Acidic and basic side chains share this site with histidines and a few small nonpolar residues, so a binder has to cover a surface of mixed charge while leaving each buried polar group a suitable partner. The target is a bacterial DUF4258 domain-containing protein, and the binder is a nanobody, numbered sequentially along its chain. All structures and binding outcomes here come from computation, with nothing measured.

Target sequence: MPGEATADDVEIIRKRVRQEQFLLSKHATKRMDLRARTLADIRQVILSGEVVREYPDEKPYPEYLFLGYPRGRNDPCYVVVASNDETIIVTVHDYDPEVYEPDHRTRRRTQ

Starting nanobody: EVQLVESGGGVVQPGGSLRLSCVASRITYDSYKMAWYRQTPGNQRDWLATIMYEGETYYADSVKGRFTVSRDNAKNTVYLQMNSLRPEDTALYYCRDYLTDYWGQGTLVTVSS

Here is the predicted structure of the unmutated complex.
């Protein structure tokens, strides 16, 4: 069942994050520094946020986009997590109105 | 507005080489992961190569050893060096930015004698 397999992956990610069993990429670290995001913010987005995109066939690993609000509804925070044998936080970004509609979830059509 | 622009396509002979470029239009935006795909008429896009922000690369078996992906993060540019080209490499080549899920417009490569 496709939905059940994806839900299993997300639960594995959250379990590993609760247990602090994950890696931060250099890109994620750079983005966190630029936007003053703490590891606690990132963990909150993954543990309590919503999965708004799933890429189970992504190369090299499946990826999931989490959306959360570490400092309230004016502070949307997006975390991209890759997971296979390890859980890797691959990047973090803020809301960009050129990329997302005001609902924070729907991507804008380009061109 | 985020746009990706591929260039470097053209007509080459079998065994020849081409270097493709892909430039993101937003100078302050760096992608954690970019990839090259190709497409022939009537078929879905085939993944060829992926490069991570840190430089780690991945290749489809069909191009491994012949194609090399690289990136210049300061210029928001990704390159695809294609060597030992074959007629079956004839296709429209696309780059993709995974962070925003945007695709480029494509650049045509034709390999014929």
């Amino acid at each position: 069942m496709p939905g059940e397999a994806t839900a299993d992956d997300v639960e594995i990610i959250r379990k590993r994050v609760r247990q602090e069993q994950f890696l931060l990429s250099k890109h994620a670290t750079k983005r966190m520094d630029l936007r003053a995001r703490t590891l606690a913010d990132i963990r909150q987005v993954i543990l309590s946020g919503e999965v708004v995109r799933e890429y189970p066939d992504e190369k090299p690993y499946p990826e999931y986009l989490f959306l959360g609000y570490p400092r309230g509804r004016n502070d949307p925070c997006y975390v991209v997590v890759a997971s296979n044998d390890e859980t890797i936080i691959v990047t973090v970004h803020d809301y960009d109105p050129e990329v997302y509609e005001p609902d924070h979830r729907t991507r804008r059509r380009t061109q | 507005e985020v746009q990706l622009v591929e260039s470097g396509g053209g007509v080459v002979q079998p065994g020849g080489s081409l270097r493709l470029s892909c430039v993101a239009s937003r100078i302050t935006y760096d992608s954690y992961k970019m990839a090259w795909y190709r497409q022939t008429p009537g078929n879905q896009r085939d993944w060829l190569a992926t490069i991570m922000y840190e430089g780690e690369t991945y290749y489809a078996d069909s191009v491994k050893g012949r194609f090399t992906v690289s990136r210049d993060n300061a210029k928001n540019t990704v390159y695809l060096q294609m060597n030992s080209l074959r007629p079956e490499d004839t296709a429209l080549y696309y780059c993709r930015d995974y962070l925003t899920d945007y695709w480029g417009q494509g650049t045509l490569v034709t390999v014929s004698s």

In the starting model, binder K33 and R96 form salt bridges with target E58, and K33 also pairs with target E63. Binder R26 meets target D96 and E98, while binder D30, Y32 and Y53 gather around target H27. Binder Y58 rests on target P60, and CDR3 runs past target H93, R107 and T110. Each trial modifies the best design so far, called the incumbent.

Trial 1 changes K to R at position 33 in CDR1 and L to D at position 99 in CDR3. The variant's predicted affinity, set against the starting design, comes out ahead. Binder K33 reached target E58, E63 and the K59 backbone, whereas R33 keeps only the E63 salt bridge. Binder L99 packed against target H93, and D99 just grazes target R107. The pose also shifts: binder W47 and T50 settle on target P60 and binder Y53 on target T91, while binder D30 and Y32 give up contacts with target H27. The gain may lie in this reseating, and neither change can be credited alone. Both are carried forward.

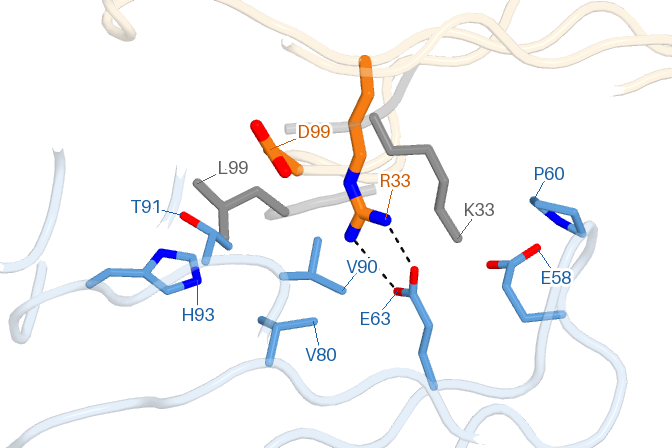
K to R at position 33 and L to D at position 99 near target E58, E63 and H93, with old side chains gray, new ones orange and target residues blue. In every panel, a dashed line is a polar contact in that particular model; only those that persist from model to model count as bonds in the text.

Trial 2 changes S to N at position 31 in CDR1. Predicted affinity about matches the incumbent's. Binder S31 makes a hydrogen bond to target H27, while N31 finds no lasting partner. That bond apparently contributes little, perhaps because water can replace it. S31 stays.

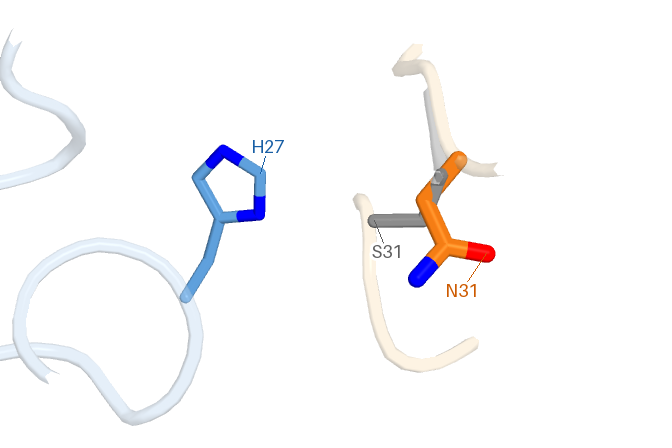
S to N at position 31, beside target H27.

Trial 3 changes R to N at position 96 in CDR3. The modelled interaction with the target is greatly weakened. Binder R96 forms a salt bridge with target E58, and with N96 the nanobody cannot be placed reliably. Asparagine is shorter and neutral, so it probably cannot supply the countercharge that this glutamate needs.

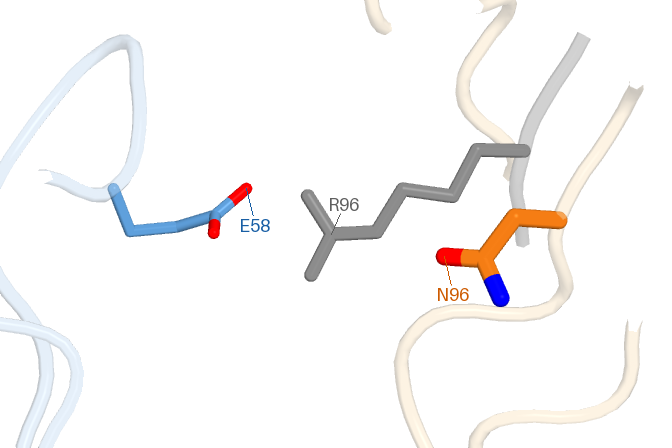
R to N at position 96, beside target E58.

Trial 4 changes Y to W at position 58 in CDR2 and Y to D at position 102 in CDR3. Expected affinity falls far behind the incumbent's. Binder Y58 lies against target P60 and Y61, and binder Y102 brushes target T110 and Q111; the variant has no dependable pose. A larger ring could crowd the proline, or a carboxylate could suit the threonine poorly, but the two effects cannot be separated.

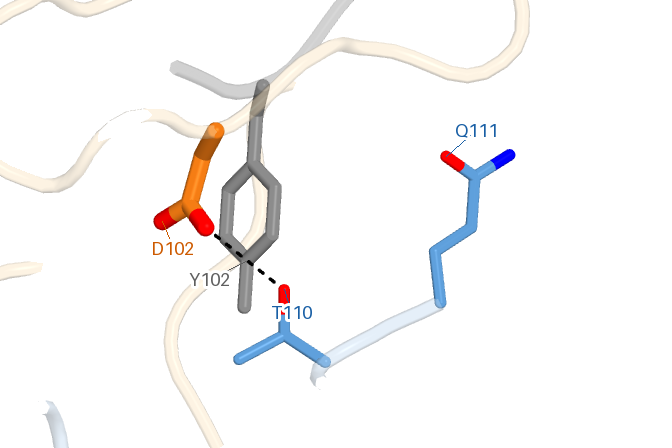
Y to D at position 102, with target T110 and Q111.

Trial 5 changes S to T at position 31. Computed affinity is about level with the incumbent's. Threonine keeps a hydroxyl, yet the serine's hydrogen bond to target H27 gives way to a glancing contact. As with asparagine, losing the bond has no evident cost, which suggests that this position accepts various small polar residues. S31 is again retained.

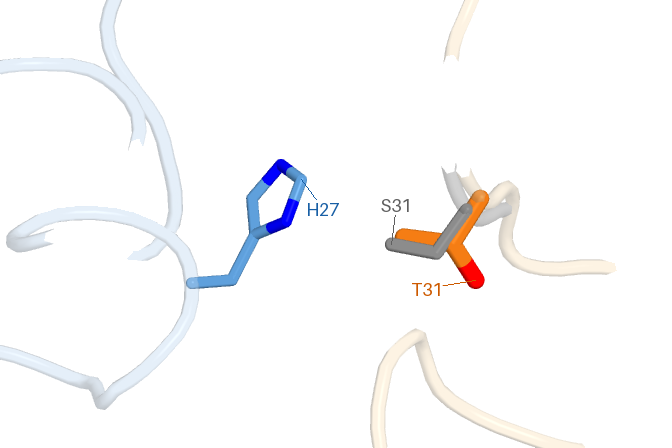
S to T at position 31, beside target H27.

Trial 6 changes Y to D at position 29 in CDR1 and Y to E at position 53 in CDR2. The predicted interaction is much weaker. Binder Y29 has no consistent target contact, whereas binder Y53 packs against target H27, V90 and T91, and without the two rings no clear binding mode emerges. Putting a charge on that partly nonpolar patch is a plausible cause, although Y29 might also support the shape of its own loop.

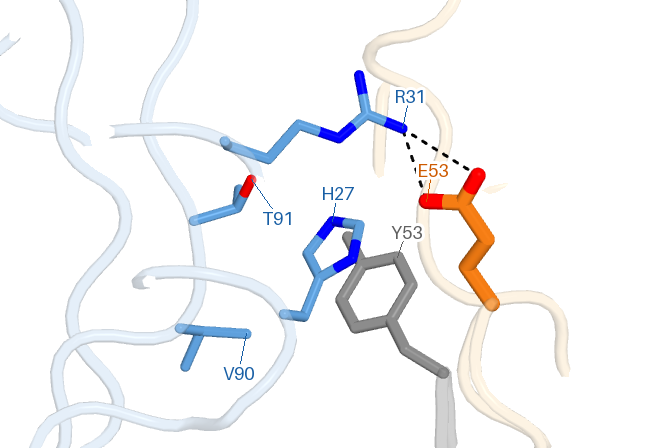
Y to E at position 53, with target H27, R31, V90 and T91.

Trial 7 changes R to E at position 33. Set against the incumbent, modelled affinity comes out far behind. Binder R33 pairs with target E63, and the reversed charge leaves no credible pose. The likely reason is that an attraction has become a repulsion, with target E58 adding further negative charge nearby.

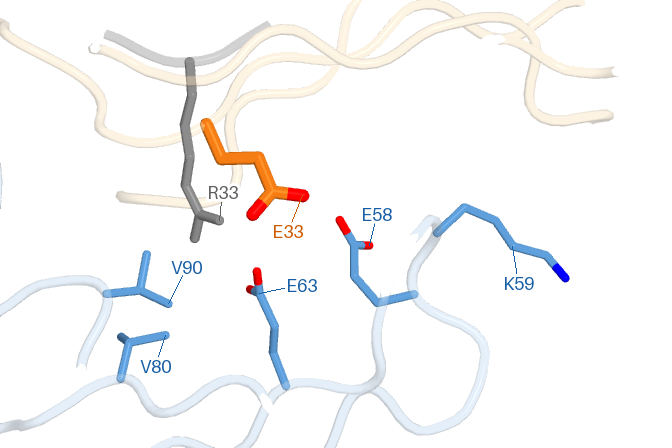
R to E at position 33, with target E58, K59, E63, V80 and V90.

Trial 8 changes Y to I at position 102. Predicted affinity increases relative to the incumbent. Where the tyrosine only skimmed target T110 and Q111, isoleucine packs against T110. A compact, branched hydrocarbon may fit the threonine's methyl group better than a long phenolic side chain does. Elsewhere, binder R26 regains the salt bridge to target E98 that it had at the start, so the benefit may not be wholly local. I102 joins R33 and D99 in the new incumbent.

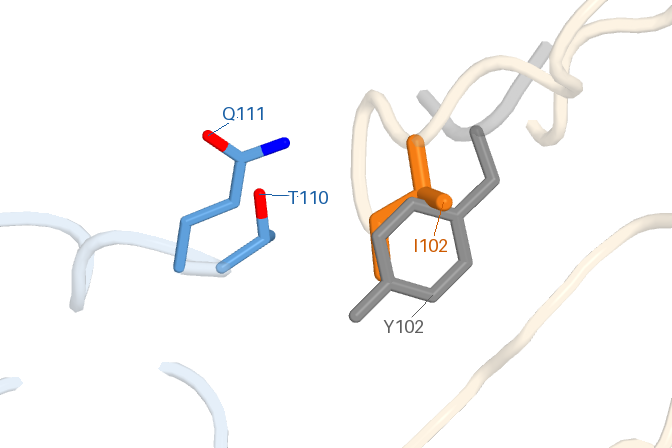
Y to I at position 102, with target T110 and Q111.

Trial 9 changes Y to L at position 58 and D to Y at position 99. The computed interaction weakens sharply. In the incumbent, binder Y58 covers target P60 and Y61, and binder D99 now sits against target H93; the variant cannot be positioned with confidence. Leucine lacks the flat face that stacks well on proline, while tyrosine at 99 adds bulk and removes a charge. Either could be responsible.

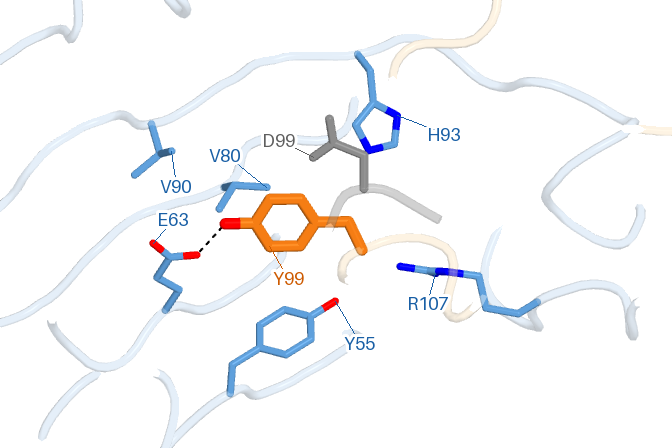
D to Y at position 99, with target residues including Y55, H93 and R107.

Trial 10 changes R to E at position 26 in CDR1 and T to N at position 100 in CDR3. The variant's expected affinity lands far below the incumbent's. Binder R26 bridges target D96 and E98, but E26 holds no contact, as might be expected of an acid facing other acids. Binder T100 lightly touches target R107, and N100 loses even that. The charge reversal is the more obvious liability, though this trial does not isolate it.

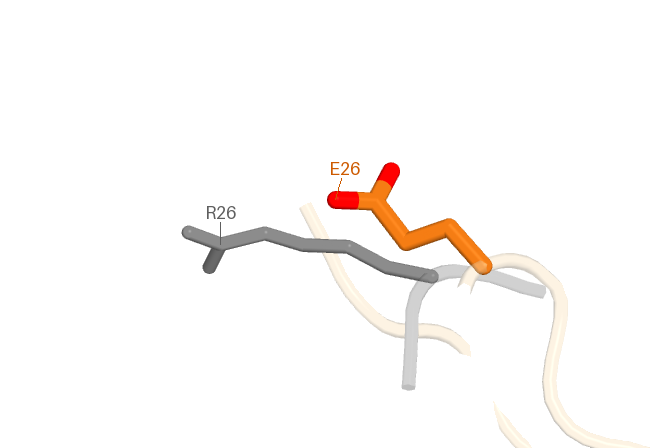
R to E at position 26, with the old binder laid onto the new pose and no target residue close enough to be drawn.

Trial 11 changes S to L at position 31 and Y to H at position 98 in CDR3. Predicted affinity drops steeply. Binder S31 is by now only marginally in touch with target H27, whereas binder Y98 packs on target E58 and hydrogen bonds to the target K59 backbone. The variant yields no trustworthy pose. Histidine may be too short to do both jobs, but the earlier tolerance of polar residues at 31 does not clear leucine.

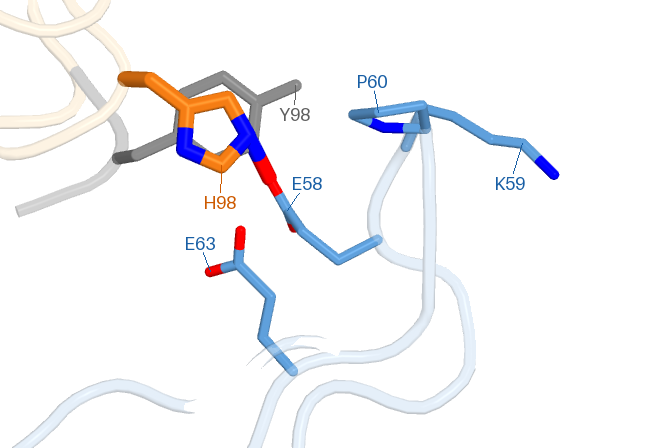
Y to H at position 98, with target E58, K59, P60 and E63.

Trial 12 changes R to I at position 33 and Y to W at position 58. The modelled interaction is far weaker than the incumbent's. No reliable complex remains to show what replaces the salt bridge from binder R33 to target E63, or the packing of binder Y58 on target P60 and Y61. Isoleucine would leave E63 without its partner, which may be explanation enough. Tryptophan at 58 again appears alongside another change, so its own effect is unknown.

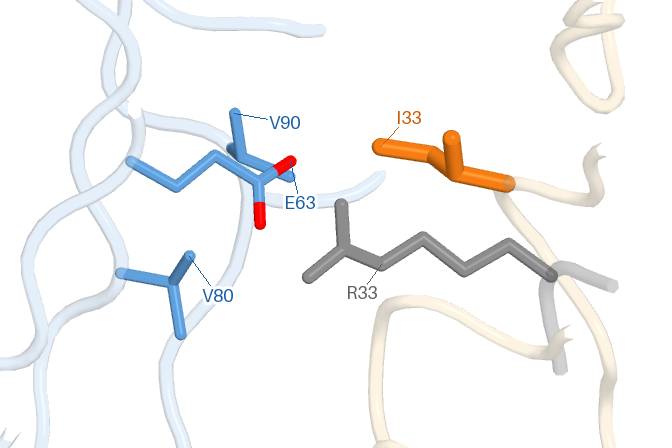
R to I at position 33, with target E63, V80 and V90.

Trial 13 changes T to N at position 100, this time alone. Computed affinity comes out behind the incumbent's. Both side chains make only slight contact with target R107, so the contacts do not explain the loss. It is smaller than the loss in trial 10, which suggests that reversing the charge of binder R26 carried a cost of its own there.

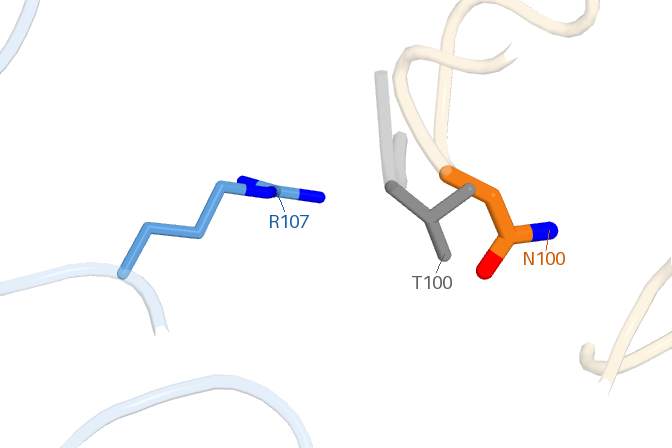
T to N at position 100, beside target R107.

Trial 14 changes R to N at position 33 and D to G at position 101 in CDR3. Expected affinity decreases greatly. Binder R33 pairs with target E63 and binder D101 only grazes target R107; the variant has no well-defined placement. Glycine could loosen the loop, so the blame is uncertain. Still, acidic, nonpolar and neutral polar replacements at 33 have all accompanied large losses, consistent with a need for positive charge.

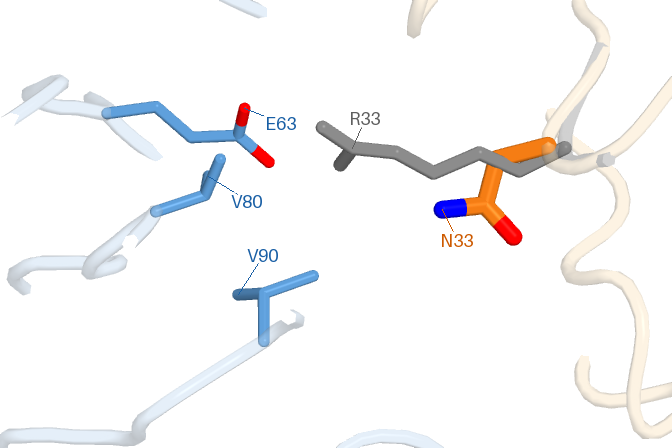
R to N at position 33, with the variant laid onto the earlier design's pose near target E63, V80 and V90.

Trial 15 changes Y to D at position 98 and D to T at position 101. The predicted interaction is severely weakened. The incumbent has binder Y98 against target E58 and the K59 backbone, and binder D101 at the fringe of target R107, while the variant finds no convincing pose. Aspartate at 98 would remove the ring and bring an acid next to E58, a reasonable suspect, though the change at 101 may contribute.

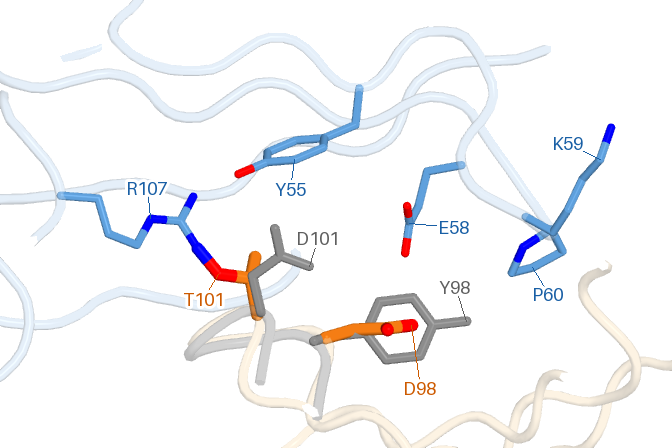
Y to D at position 98 and D to T at position 101, with target Y55, E58, K59, P60 and R107.

Trial 16 changes Y to D at position 53. Modelled affinity trails the incumbent's by a wide margin. Binder Y53 packs against target H27 and T91, and this single change is enough to leave the pose unresolved. A short carboxylate probably cannot cover that surface and is costly to strip of water. The same reasoning fits the glutamate in trial 6.

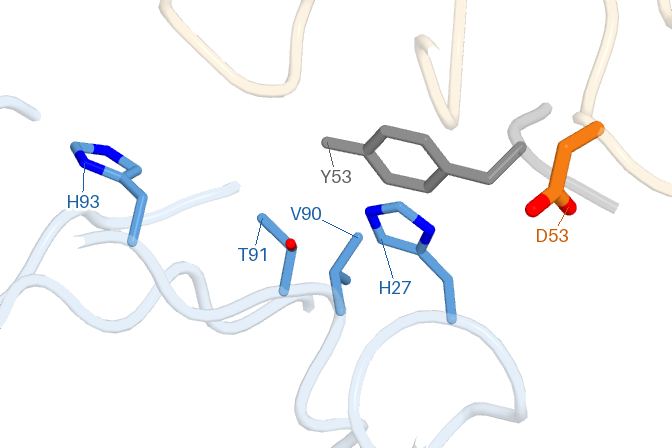
Y to D at position 53, with target H27, V90, T91 and H93.

Trial 17 changes D to Q at position 99. Predicted affinity is much lower than the incumbent's. Aspartate packs against target H93, which glutamine scarcely reaches. Binder Y32 gains a hydrogen bond to target E63 and packing on target V80 and V90, but binder Y53 leaves target T91 and binder Y98 loses its bond to the target K59 backbone. A short acid may suit the neighborhood of target H93 and R107 better than a longer neutral amide, although no salt bridge from D99 is seen.

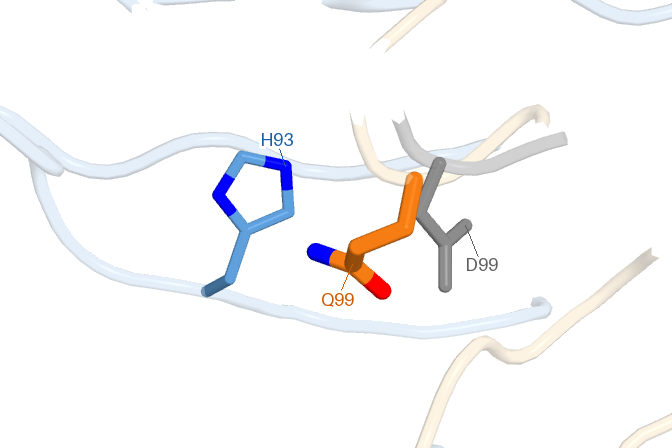
D to Q at position 99, beside target H93.

Trial 18 changes R to G at position 96. The computed interaction is greatly weakened. Glycine offers nothing in place of the salt bridge to target E58, and the pose shifts. Binder E54 and Y98 find hydrogen bonds to the target H27 backbone and target Y55, respectively, but binder E1 comes close to the like-charged target E98. Binder R26 loses that glutamate, binder Y53 loses target T91, and binder Y98 loses the target K59 backbone. Together with the asparagine result, this suggests that R96 helps hold the whole interface in register.

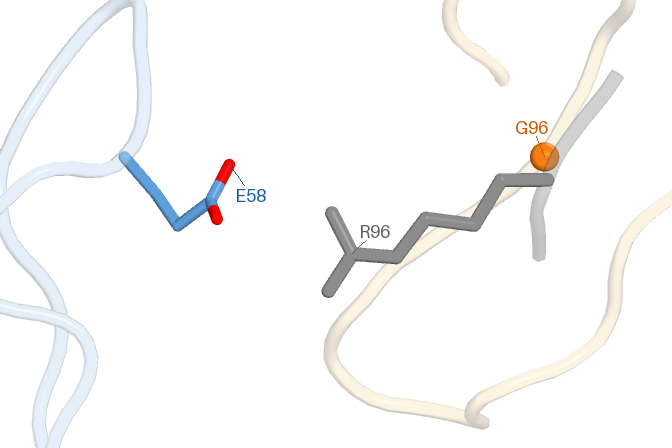
R to G at position 96, beside target E58.

The best design overall is the incumbent from trial 8, carrying K to R at position 33, L to D at position 99 and Y to I at position 102. Its predicted binding is far better than that of the start, though the modelled interface is only moderately confident.

Final nanobody: EVQLVESGGGVVQPGGSLRLSCVASRITYDSYRMAWYRQTPGNQRDWLATIMYEGETYYADSVKGRFTVSRDNAKNTVYLQMNSLRPEDTALYYCRDYDTDIWGQGTLVTVSS

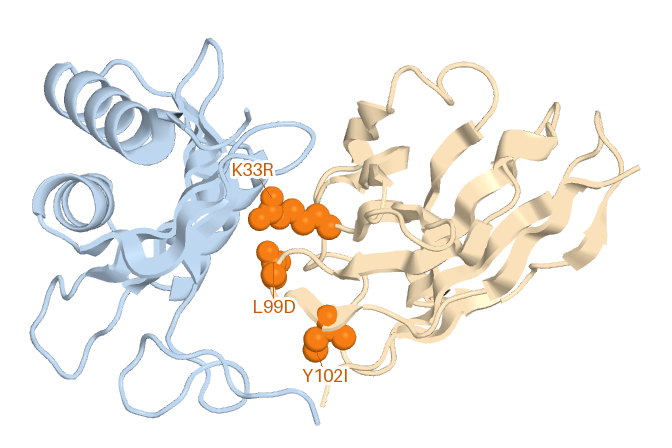
The whole final complex, with the target pale blue, the binder pale orange and the side chains that differ from the start as orange spheres.

The predictions favor a binder that answers this target's acids with long, positively charged side chains: R96 for target E58, R33 for target E63 and, on less direct evidence, R26 for target D96 and E98. Around those pairs they favor binder Y53 on target H27 and T91, a short acid at binder position 99 beside target H93, and isoleucine over tyrosine at 102 against target T110. Binder Y58 on target P60 and Y61, and binder Y98 on target E58 and K59, also look worth keeping, although neither was changed alone.

The models disfavor acids at binder positions 33 and 53, and probably at 26 and 98, as well as short neutral residues at 96, glutamine at 99 and asparagine at 100. Binder position 31 accepts serine, asparagine or threonine about equally. New contacts deserve caution when they come at the expense of the salt bridges and tyrosine contacts that appear to set the pose.